# Side-chain replacements in a nanobody designed against a UPF0058 protein

The target was a UPF0058 family protein from Natrialbaceae, possibly a single domain of it: MRKQELIHLHALAVELRKDVTEHETVPPDAFEEYDRYGIAPTSIHYNKPRHKESLLLLLDGICRTVGRPPTQDLPDGMR

The starting binder was a 125-residue nanobody: QVQLQESGGGTVQPGGSLKLSCSAAPEVTSRTNAMGWFRQAPGQEREFVAGIRLRIGFTYYADSVKGRFTISRDNAMNAVYLQMNSVKAEDTAVYYCAAYRLPPPDDGNLEILYWGQGTQVTVSS

Here is the predicted structure of the unmutated complex.
């Protein structure tokens, strides 16, 4: 996956977080690691591995909010 | 009362393979978000080898081992493994399992919360 495509997925996941947290009870620490990691889609100066890790942390928080398993099952192309 | 327990060390020929294992006690896994491997050869400082962020499976490697070593974890997230392939004489060291919380990307201060006792890997012909 190209870095630009990864950043677009990261931005989409930010919008998904907004929708999920508006409609679901959020576990207190669900997004702690993502927020502490501090890389947003607009942080374009960070390299692809940093954006990939940030996206995976965000997806993990979303999955914990909707009661899904950890994001370890993401497609290999996103690792 | 062993918090981290390594196994799998031993002697291996150059170009060979070896798999290290490390299991973590429940109190370790409740306080940390990552596990990894460090190594120390005689007369050298302990150096990072490989690490994994436990919940998401994201992996990190020192440049000297990329493409040769693979870190993985079990599904219960209480053990990690280091598959060492194409080993070199330079890989001879005591290998330590470690458990920690990963800092933010710009924070260079990594604090290891738990260390294993170490397992010897010797690469010799």
């Amino acid at each position: 996956m190209r870095k630009q495509e990864l950043i677009h997925l990261h931005a989409l996941a930010v919008e998904l977080r907004k929708d999920v947290t508006e409609h679901e009870t959020v576990p207190p620490d669900a997004f702690e690691e993502y927020d502490r990691y501090g890389i947003a889609p607009t942080s374009i100066h960070y390299n692809k591995p940093r954006h990939k890790e940030s996206l995976l942390l965000l997806l993990d928080g979303i999955c914990r909010t909707v009661g899904r398993p950890p994001t370890q099952d993401l497609p290999d192309g996103m690792r | 009362q062993v918090q981290l327990q390594e196994s799998g060390g031993g002697t291996v020929q150059p170009g060979g393979s070896l798999k290290l294992s490390c299991s973590a006690a429940p109190e370790v896994t409740s306080r940390t978000n990552a596990m990894g491997w460090f190594r120390q050869a005689p007369g050298q400082e302990r150096e990072f080898v490989a690490g994994i962020r436990l919940r998401i499976g994201f992996t990190y490697y020192a440049d000297s081992v990329k493409g040769r070593f693979t870190i993985s974890r079990d599904n219960a997230m209480n053990a990690v493994y280091l598959q060492m392939n194409s080993v070199k004489a330079e890989d001879t060291a005591v290998y330590y399992c470690a458990a920690y919380r990963l800092p933010p990307p710009d924070d260079g201060n990594l604090e290891i919360l738990y260390w294993g006792q170490g397992t010897q890997v010797t690469v010799s012909s």

The site was largely helical. It combined the target's acidic Glu32, Glu33, Glu53 and Asp60 with basic Arg36, Arg50 and Arg64, and with Tyr37, Leu56 and Leu57. The nanobody initially met it with Asn33 in CDR1, five residues between Arg53 and Tyr60 in CDR2, and five between Arg101 and Asp106 in CDR3.

The structures were predictions, and every binding outcome was inferred from them without measurement. Each candidate was made from the running best and compared with it. All replacements were in the binder, which is numbered sequentially rather than by an antibody scheme.

## Phenylalanine 58 to serine, arginine 101 to lysine

Together these replacements gave a predicted gain, and the candidate became the running best. In CDR2, Phe58 had rested against target Glu53, whereas Ser58 hydrogen-bonded to it. In CDR3, Arg101 had lain near the like-charged target Arg36, whereas Lys101 formed a salt bridge with target Glu32. Both changes plausibly suited the charged surface, though their contributions were not separated.

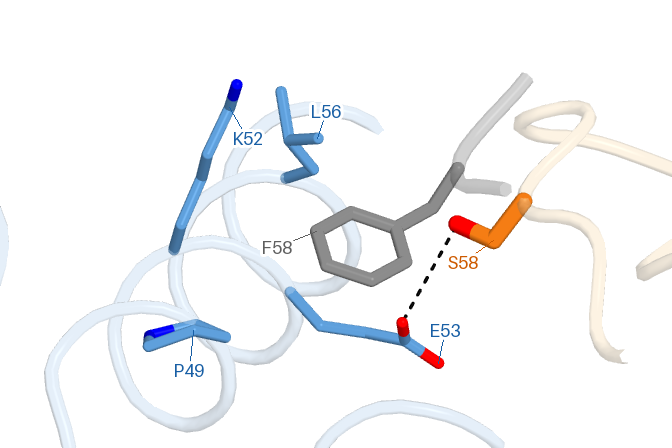
Phenylalanine 58 to serine near target Glu53, with the old side chain gray, the new one orange and target residues blue. In every panel, a dashed line is a polar contact in that particular model; some don't hold up in repeat predictions, and the text doesn't count them.

## Asparagine 33 to histidine, arginine 53 to histidine, proline 104 to glycine

Predicted binding was greatly reduced, and no reliable pose emerged. Binder Arg53 had bridged target Glu33 and Glu53, a role for which the shorter, mostly neutral histidine is poorly equipped. Asn33 and Pro104 had also touched the target, at Glu33 and Arg36 respectively, so the cause remained uncertain.

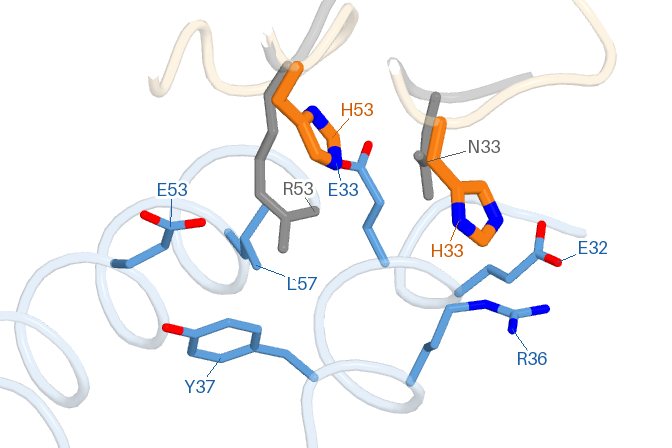
Arginine 53 and asparagine 33 to histidine, overlaid on the earlier pose near target Glu33 and Glu53.

## Arginine 53 to threonine, tyrosine 60 to glutamine

This pair was computed to be strongly unfavorable, and the binder could not be placed with confidence. Threonine lacked the charge for Arg53's salt bridges, and glutamine may not have reproduced Tyr60's hydrogen bond to target Glu53. That glutamate probably lost two partners at once.

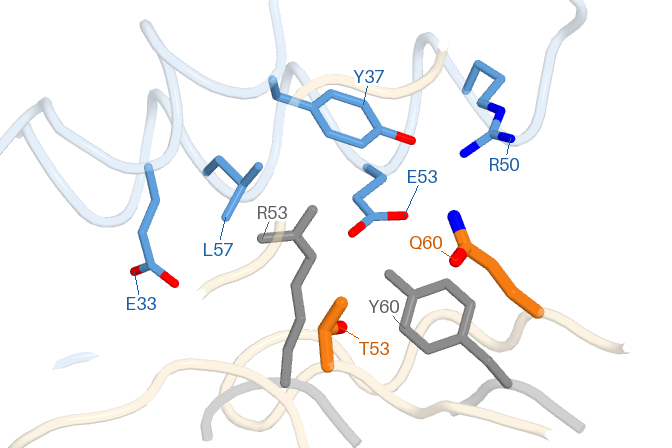
Arginine 53 to threonine and tyrosine 60 to glutamine, with target Glu33, Tyr37 and Glu53.

## Arginine 53 to phenylalanine, lysine 101 to arginine

A large predicted loss followed, again without a dependable pose. Phenylalanine might have covered target Leu57, as Arg53 had, but could not pair with the glutamates. Restoring Arg101 risked the bridge to target Glu32, but the starting design had docked with that residue, making position 53 the likelier cause.

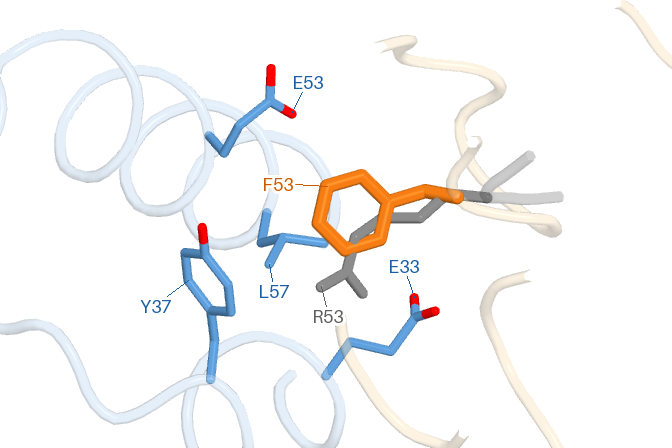
Arginine 53 to phenylalanine among target Glu33, Tyr37, Glu53 and Leu57.

## Proline 104 to valine

This candidate was inferior by the score. Pro104 had packed against target Arg36, which valine only grazed, and binder Asp106 lost its hydrogen bond to target Tyr46. Proline restricts the backbone, so it may have held CDR3 in a shape that supported both contacts.

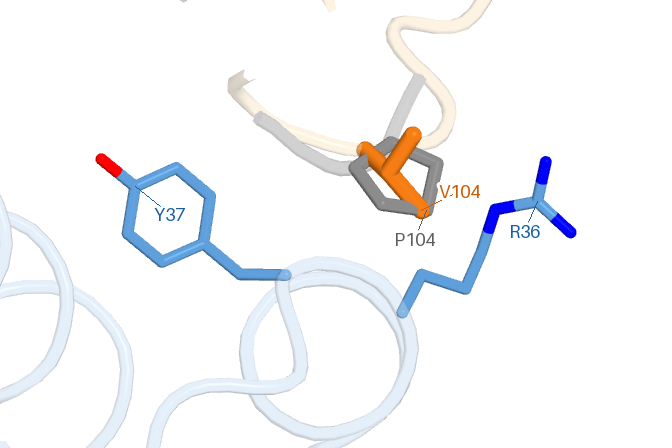
Proline 104 to valine beside target Arg36 and Tyr37.

## Threonine 32 to serine, serine 58 to phenylalanine, glycine 108 to aspartate

The result was expected to be a much weaker binder. Positions 32 and 108 made no lasting target contact before or after. Phe58 spread over target Pro49, Lys52, Glu53 and Leu56, but the hydrogen bond to Glu53 disappeared, as did binder Lys101's bridge to target Glu32. Broader packing apparently did not compensate, although the other two replacements could have altered the loops.

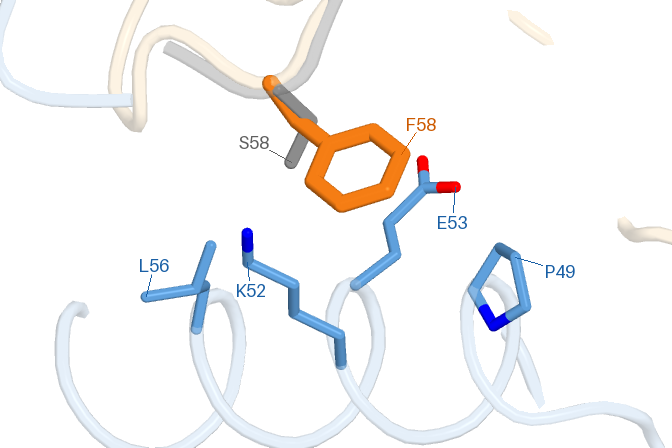
Serine 58 to phenylalanine near target Pro49, Lys52, Glu53 and Leu56, with the old binder overlaid on the new pose.

## Proline 104 to aspartate, aspartate 106 to tyrosine

Predicted binding fell sharply, and the nanobody docked differently. The old contacts with target Arg36 and Tyr46 gave way to glancing ones from Asp104, including target Thr25 and Val26, and a backbone hydrogen bond between Tyr106 and target Asp73. Losing both CDR3 contacts may have destabilized the original arrangement.

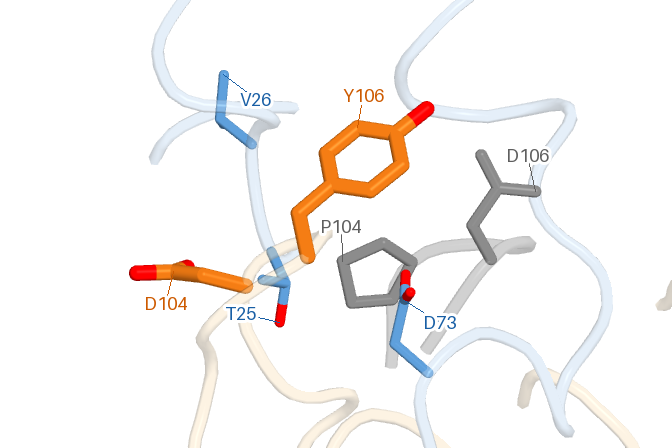
Proline 104 to aspartate and aspartate 106 to tyrosine near target Thr25, Val26 and Asp73, with the old binder overlaid on the new pose.

## Arginine 55 to tyrosine, tyrosine 60 to asparagine

These replacements brought a large predicted loss and left the pose unresolved. Arg55 had formed a salt bridge with target Asp60, which neutral tyrosine could not maintain. Asparagine was probably too short to reach target Glu53 as Tyr60 had.

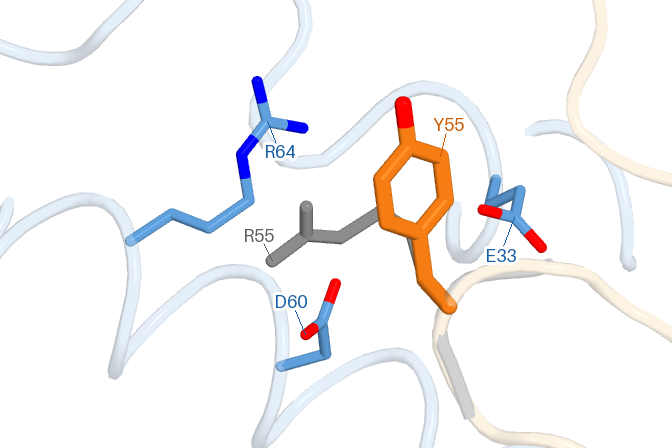
Arginine 55 to tyrosine, overlaid on the earlier pose near target Glu33, Asp60 and Arg64.

## Isoleucine 56 to phenylalanine, lysine 101 to leucine, aspartate 106 to glutamate

By the score this candidate was far inferior, and it had no trustworthy pose. Ile56 had fitted against target Leu56, Leu57 and Asp60, where a ring may have been too bulky. Leu101 could not bridge to target Glu32, and the longer Glu106 may have disturbed the bond to target Tyr46.

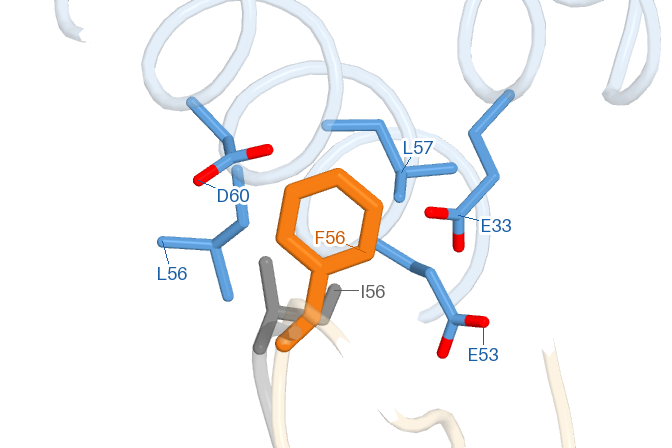
Isoleucine 56 to phenylalanine, overlaid on the earlier pose near target Leu56, Leu57 and Asp60.

## Arginine 53 to lysine, isoleucine 56 to glycine

The combination was computed to be highly unfavorable, with no convincing placement. Lysine kept the charge but lacked the broad guanidinium group that had spanned two target glutamates. Glycine removed the side chain covering the target leucines, so lysine's own effect could not be judged.

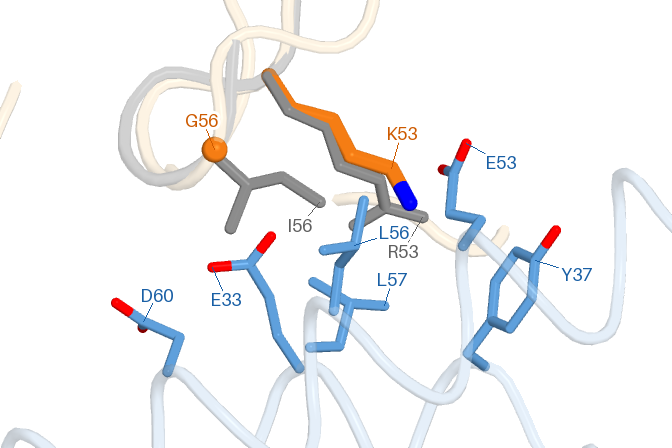
Arginine 53 to lysine and isoleucine 56 to glycine, overlaid on the earlier pose near target Glu33, Glu53, Leu56 and Leu57.

## Serine 58 to arginine, leucine 102 to tyrosine, proline 105 to methionine

Predicted binding was severely reduced, and the docking became uncertain. Although arginine complemented target Glu53 in charge, it may not have fitted where serine had. Leu102 had only brushed target Arg36, while Pro105 had nestled against target Tyr37, Ile39 and Arg50. Any of the three larger side chains could have interfered.

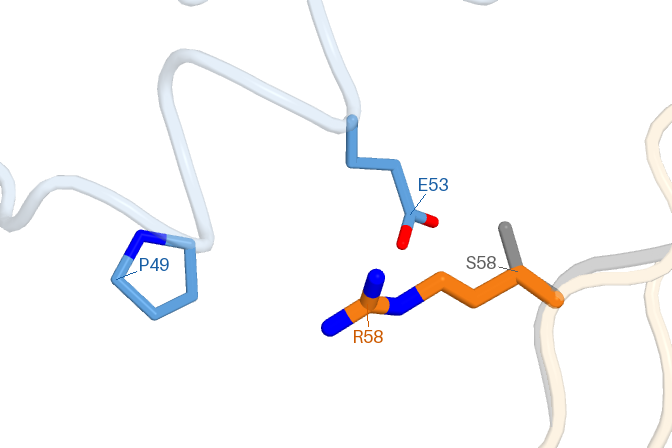
Serine 58 to arginine, overlaid on the earlier pose near target Pro49 and Glu53.

## Asparagine 33 to tyrosine, leucine 102 to aspartate, leucine 110 to tyrosine

This candidate was expected to be a stronger binder and became the running best. Tyr33 kept Asn33's contact with target Glu33 and added packing and a hydrogen bond with target Glu32. Asp102 made a backbone hydrogen bond with target Arg36, which also gained a salt bridge from binder Glu111. Position 110 still had no stable target contact. Better matching of these neighboring target charges may explain the gain, which belonged to the three replacements jointly.

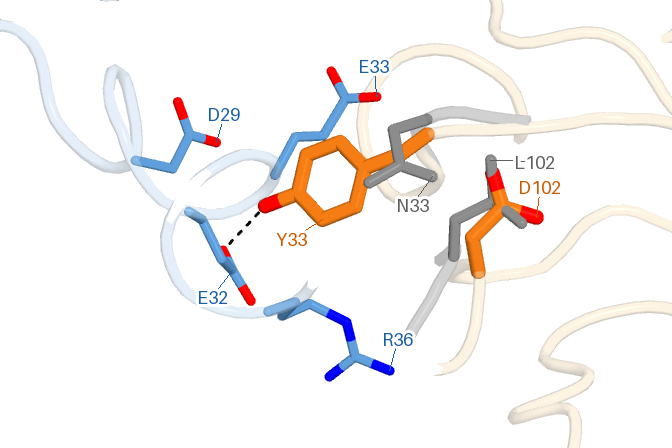
Asparagine 33 to tyrosine and leucine 102 to aspartate near target Glu32, Glu33 and Arg36, with the old binder overlaid on the new pose.

## Arginine 55 to lysine

This single replacement produced a large predicted loss. Lysine still bridged to target Asp60 and also reached target Glu33, but no longer packed against target Arg64. The pose shifted, breaking binder Arg53's bridge to target Glu53 and binder Ile56's contact with target Asp60. Arginine's shape, as well as its charge, therefore seemed to position CDR2.

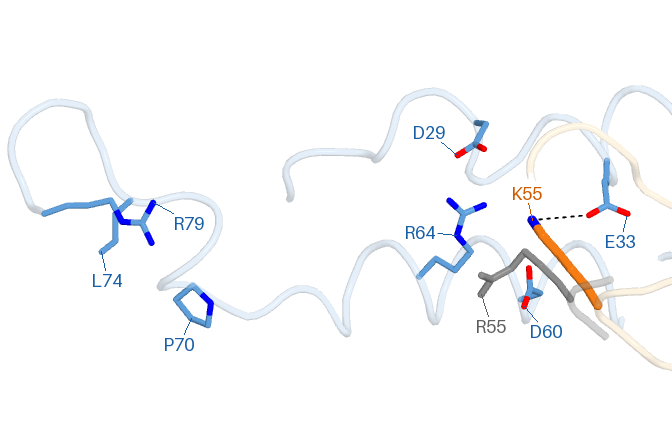
Arginine 55 to lysine among target Asp29, Glu33, Asp60 and Arg64.

## Tyrosine 33 to lysine, arginine 55 to aspartate

A much weaker binder was expected, and no credible pose was found. In the earlier arrangement, Asp55 would have faced the like-charged target Asp60. Lys33 offered a suitable charge for target Glu32 and Glu33, but gave up the ring that had packed against them.

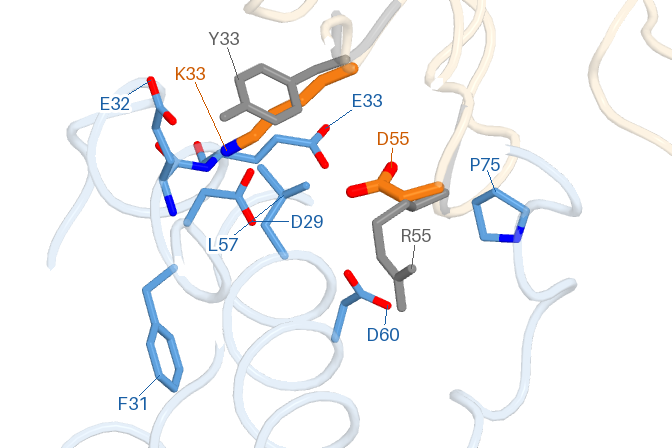
Arginine 55 to aspartate and tyrosine 33 to lysine, overlaid on the earlier pose near target Glu32, Glu33 and Asp60.

## Serine 30 to threonine, tyrosine 33 to aspartate

The pair was computed to be unfavorable. Position 30 had no persistent target contact in either form. Asp33 gained a salt bridge with target Arg36 but sat beside the like-charged target Glu33. Target Glu32 lost both Tyr33's hydrogen bond and binder Lys101's salt bridge, which probably outweighed the new pairing.

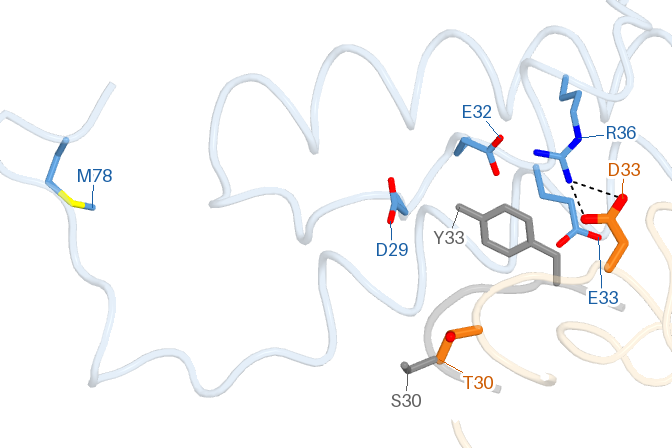
Tyrosine 33 to aspartate and serine 30 to threonine, with target Glu32, Glu33 and Arg36.

## Tyrosine 100 to glycine

Predicted binding was improved, and this candidate became the running best. Neither residue made steady contact with the target. However, binder Asp102 exchanged its backbone hydrogen bond with target Arg36 for a salt bridge, while binder Pro105 left target Tyr37 and Ile39. Glycine may have let CDR3 settle into a better charge pairing at some cost in packing.

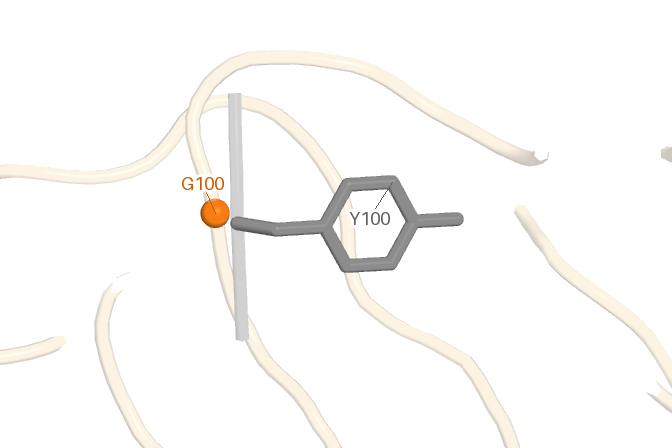
Tyrosine 100 to glycine, with no target residue close enough to be drawn.

## Alanine 34 to valine

Predicted binding was essentially unchanged, so the running best was kept. This CDR1 position did not engage the target with either residue. Binder Ser58 lost its hydrogen bond to target Glu53 while binder Tyr60 gained packing there, perhaps an even exchange.

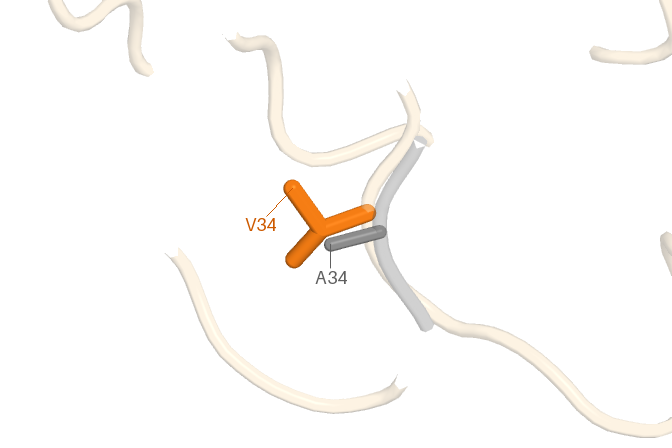
Alanine 34 to valine, with no target residue near enough to appear.

## Aspartate 107 to serine

The replacement was computed to be about neutral and was not carried forward. Asp107 had only skimmed target Arg50, and serine made no regular contact. The charge apparently contributed little at this edge of the interface.

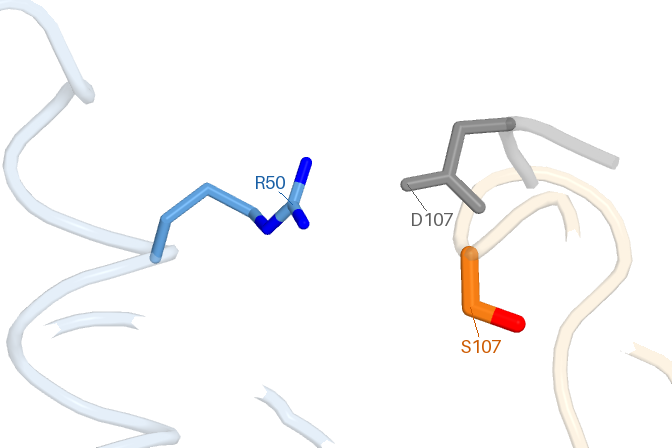
Aspartate 107 to serine near target Arg50.

## The resulting design

The best design overall was the candidate that introduced Gly100: QVQLQESGGGTVQPGGSLKLSCSAAPEVTSRTYAMGWFRQAPGQEREFVAGIRLRIGSTYYADSVKGRFTISRDNAMNAVYLQMNSVKAEDTAVYYCAAGKDPPPDDGNYEILYWGQGTQVTVSS

It also carried Tyr33, Ser58, Lys101, Asp102 and Tyr110. It was far superior to the start by the score, although its predicted interface was only moderately confident.

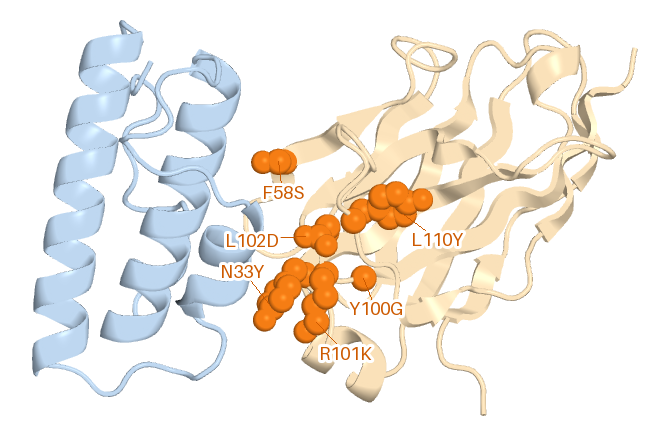
The final complex, with the target pale blue, the binder pale orange and side chains that differ from the start as orange spheres.

## What the predictions favored

The predictions favored a CDR2 that met the target's acidic residues with two arginines. Binder Arg53 bridged target Glu33 and Glu53, while binder Arg55 finally paired with target Asp29 and Glu33 and lay against Asp60 and Arg64. Nearby, the aliphatic binder Ile56 covered target Leu56 and Leu57, and binder Ser58 and Tyr60 offered hydroxyl groups to target Glu53.

Target Glu32 was best served by a hydrogen-bonding ring at binder position 33 and a lysine at 101. Target Arg36 was matched by the binder's acidic Asp102 and Glu111. Within CDR3, glycine was preferred to tyrosine at 100, and proline to valine at 104.

The predictions argued against exchanging Arg55 even for lysine, and against losing Pro104. Candidates that replaced Arg53, Ile56 or Tyr60, enlarged Ser58, or put an acid at 33 or 55 also fared poorly, though each carried other replacements that may have shared the blame.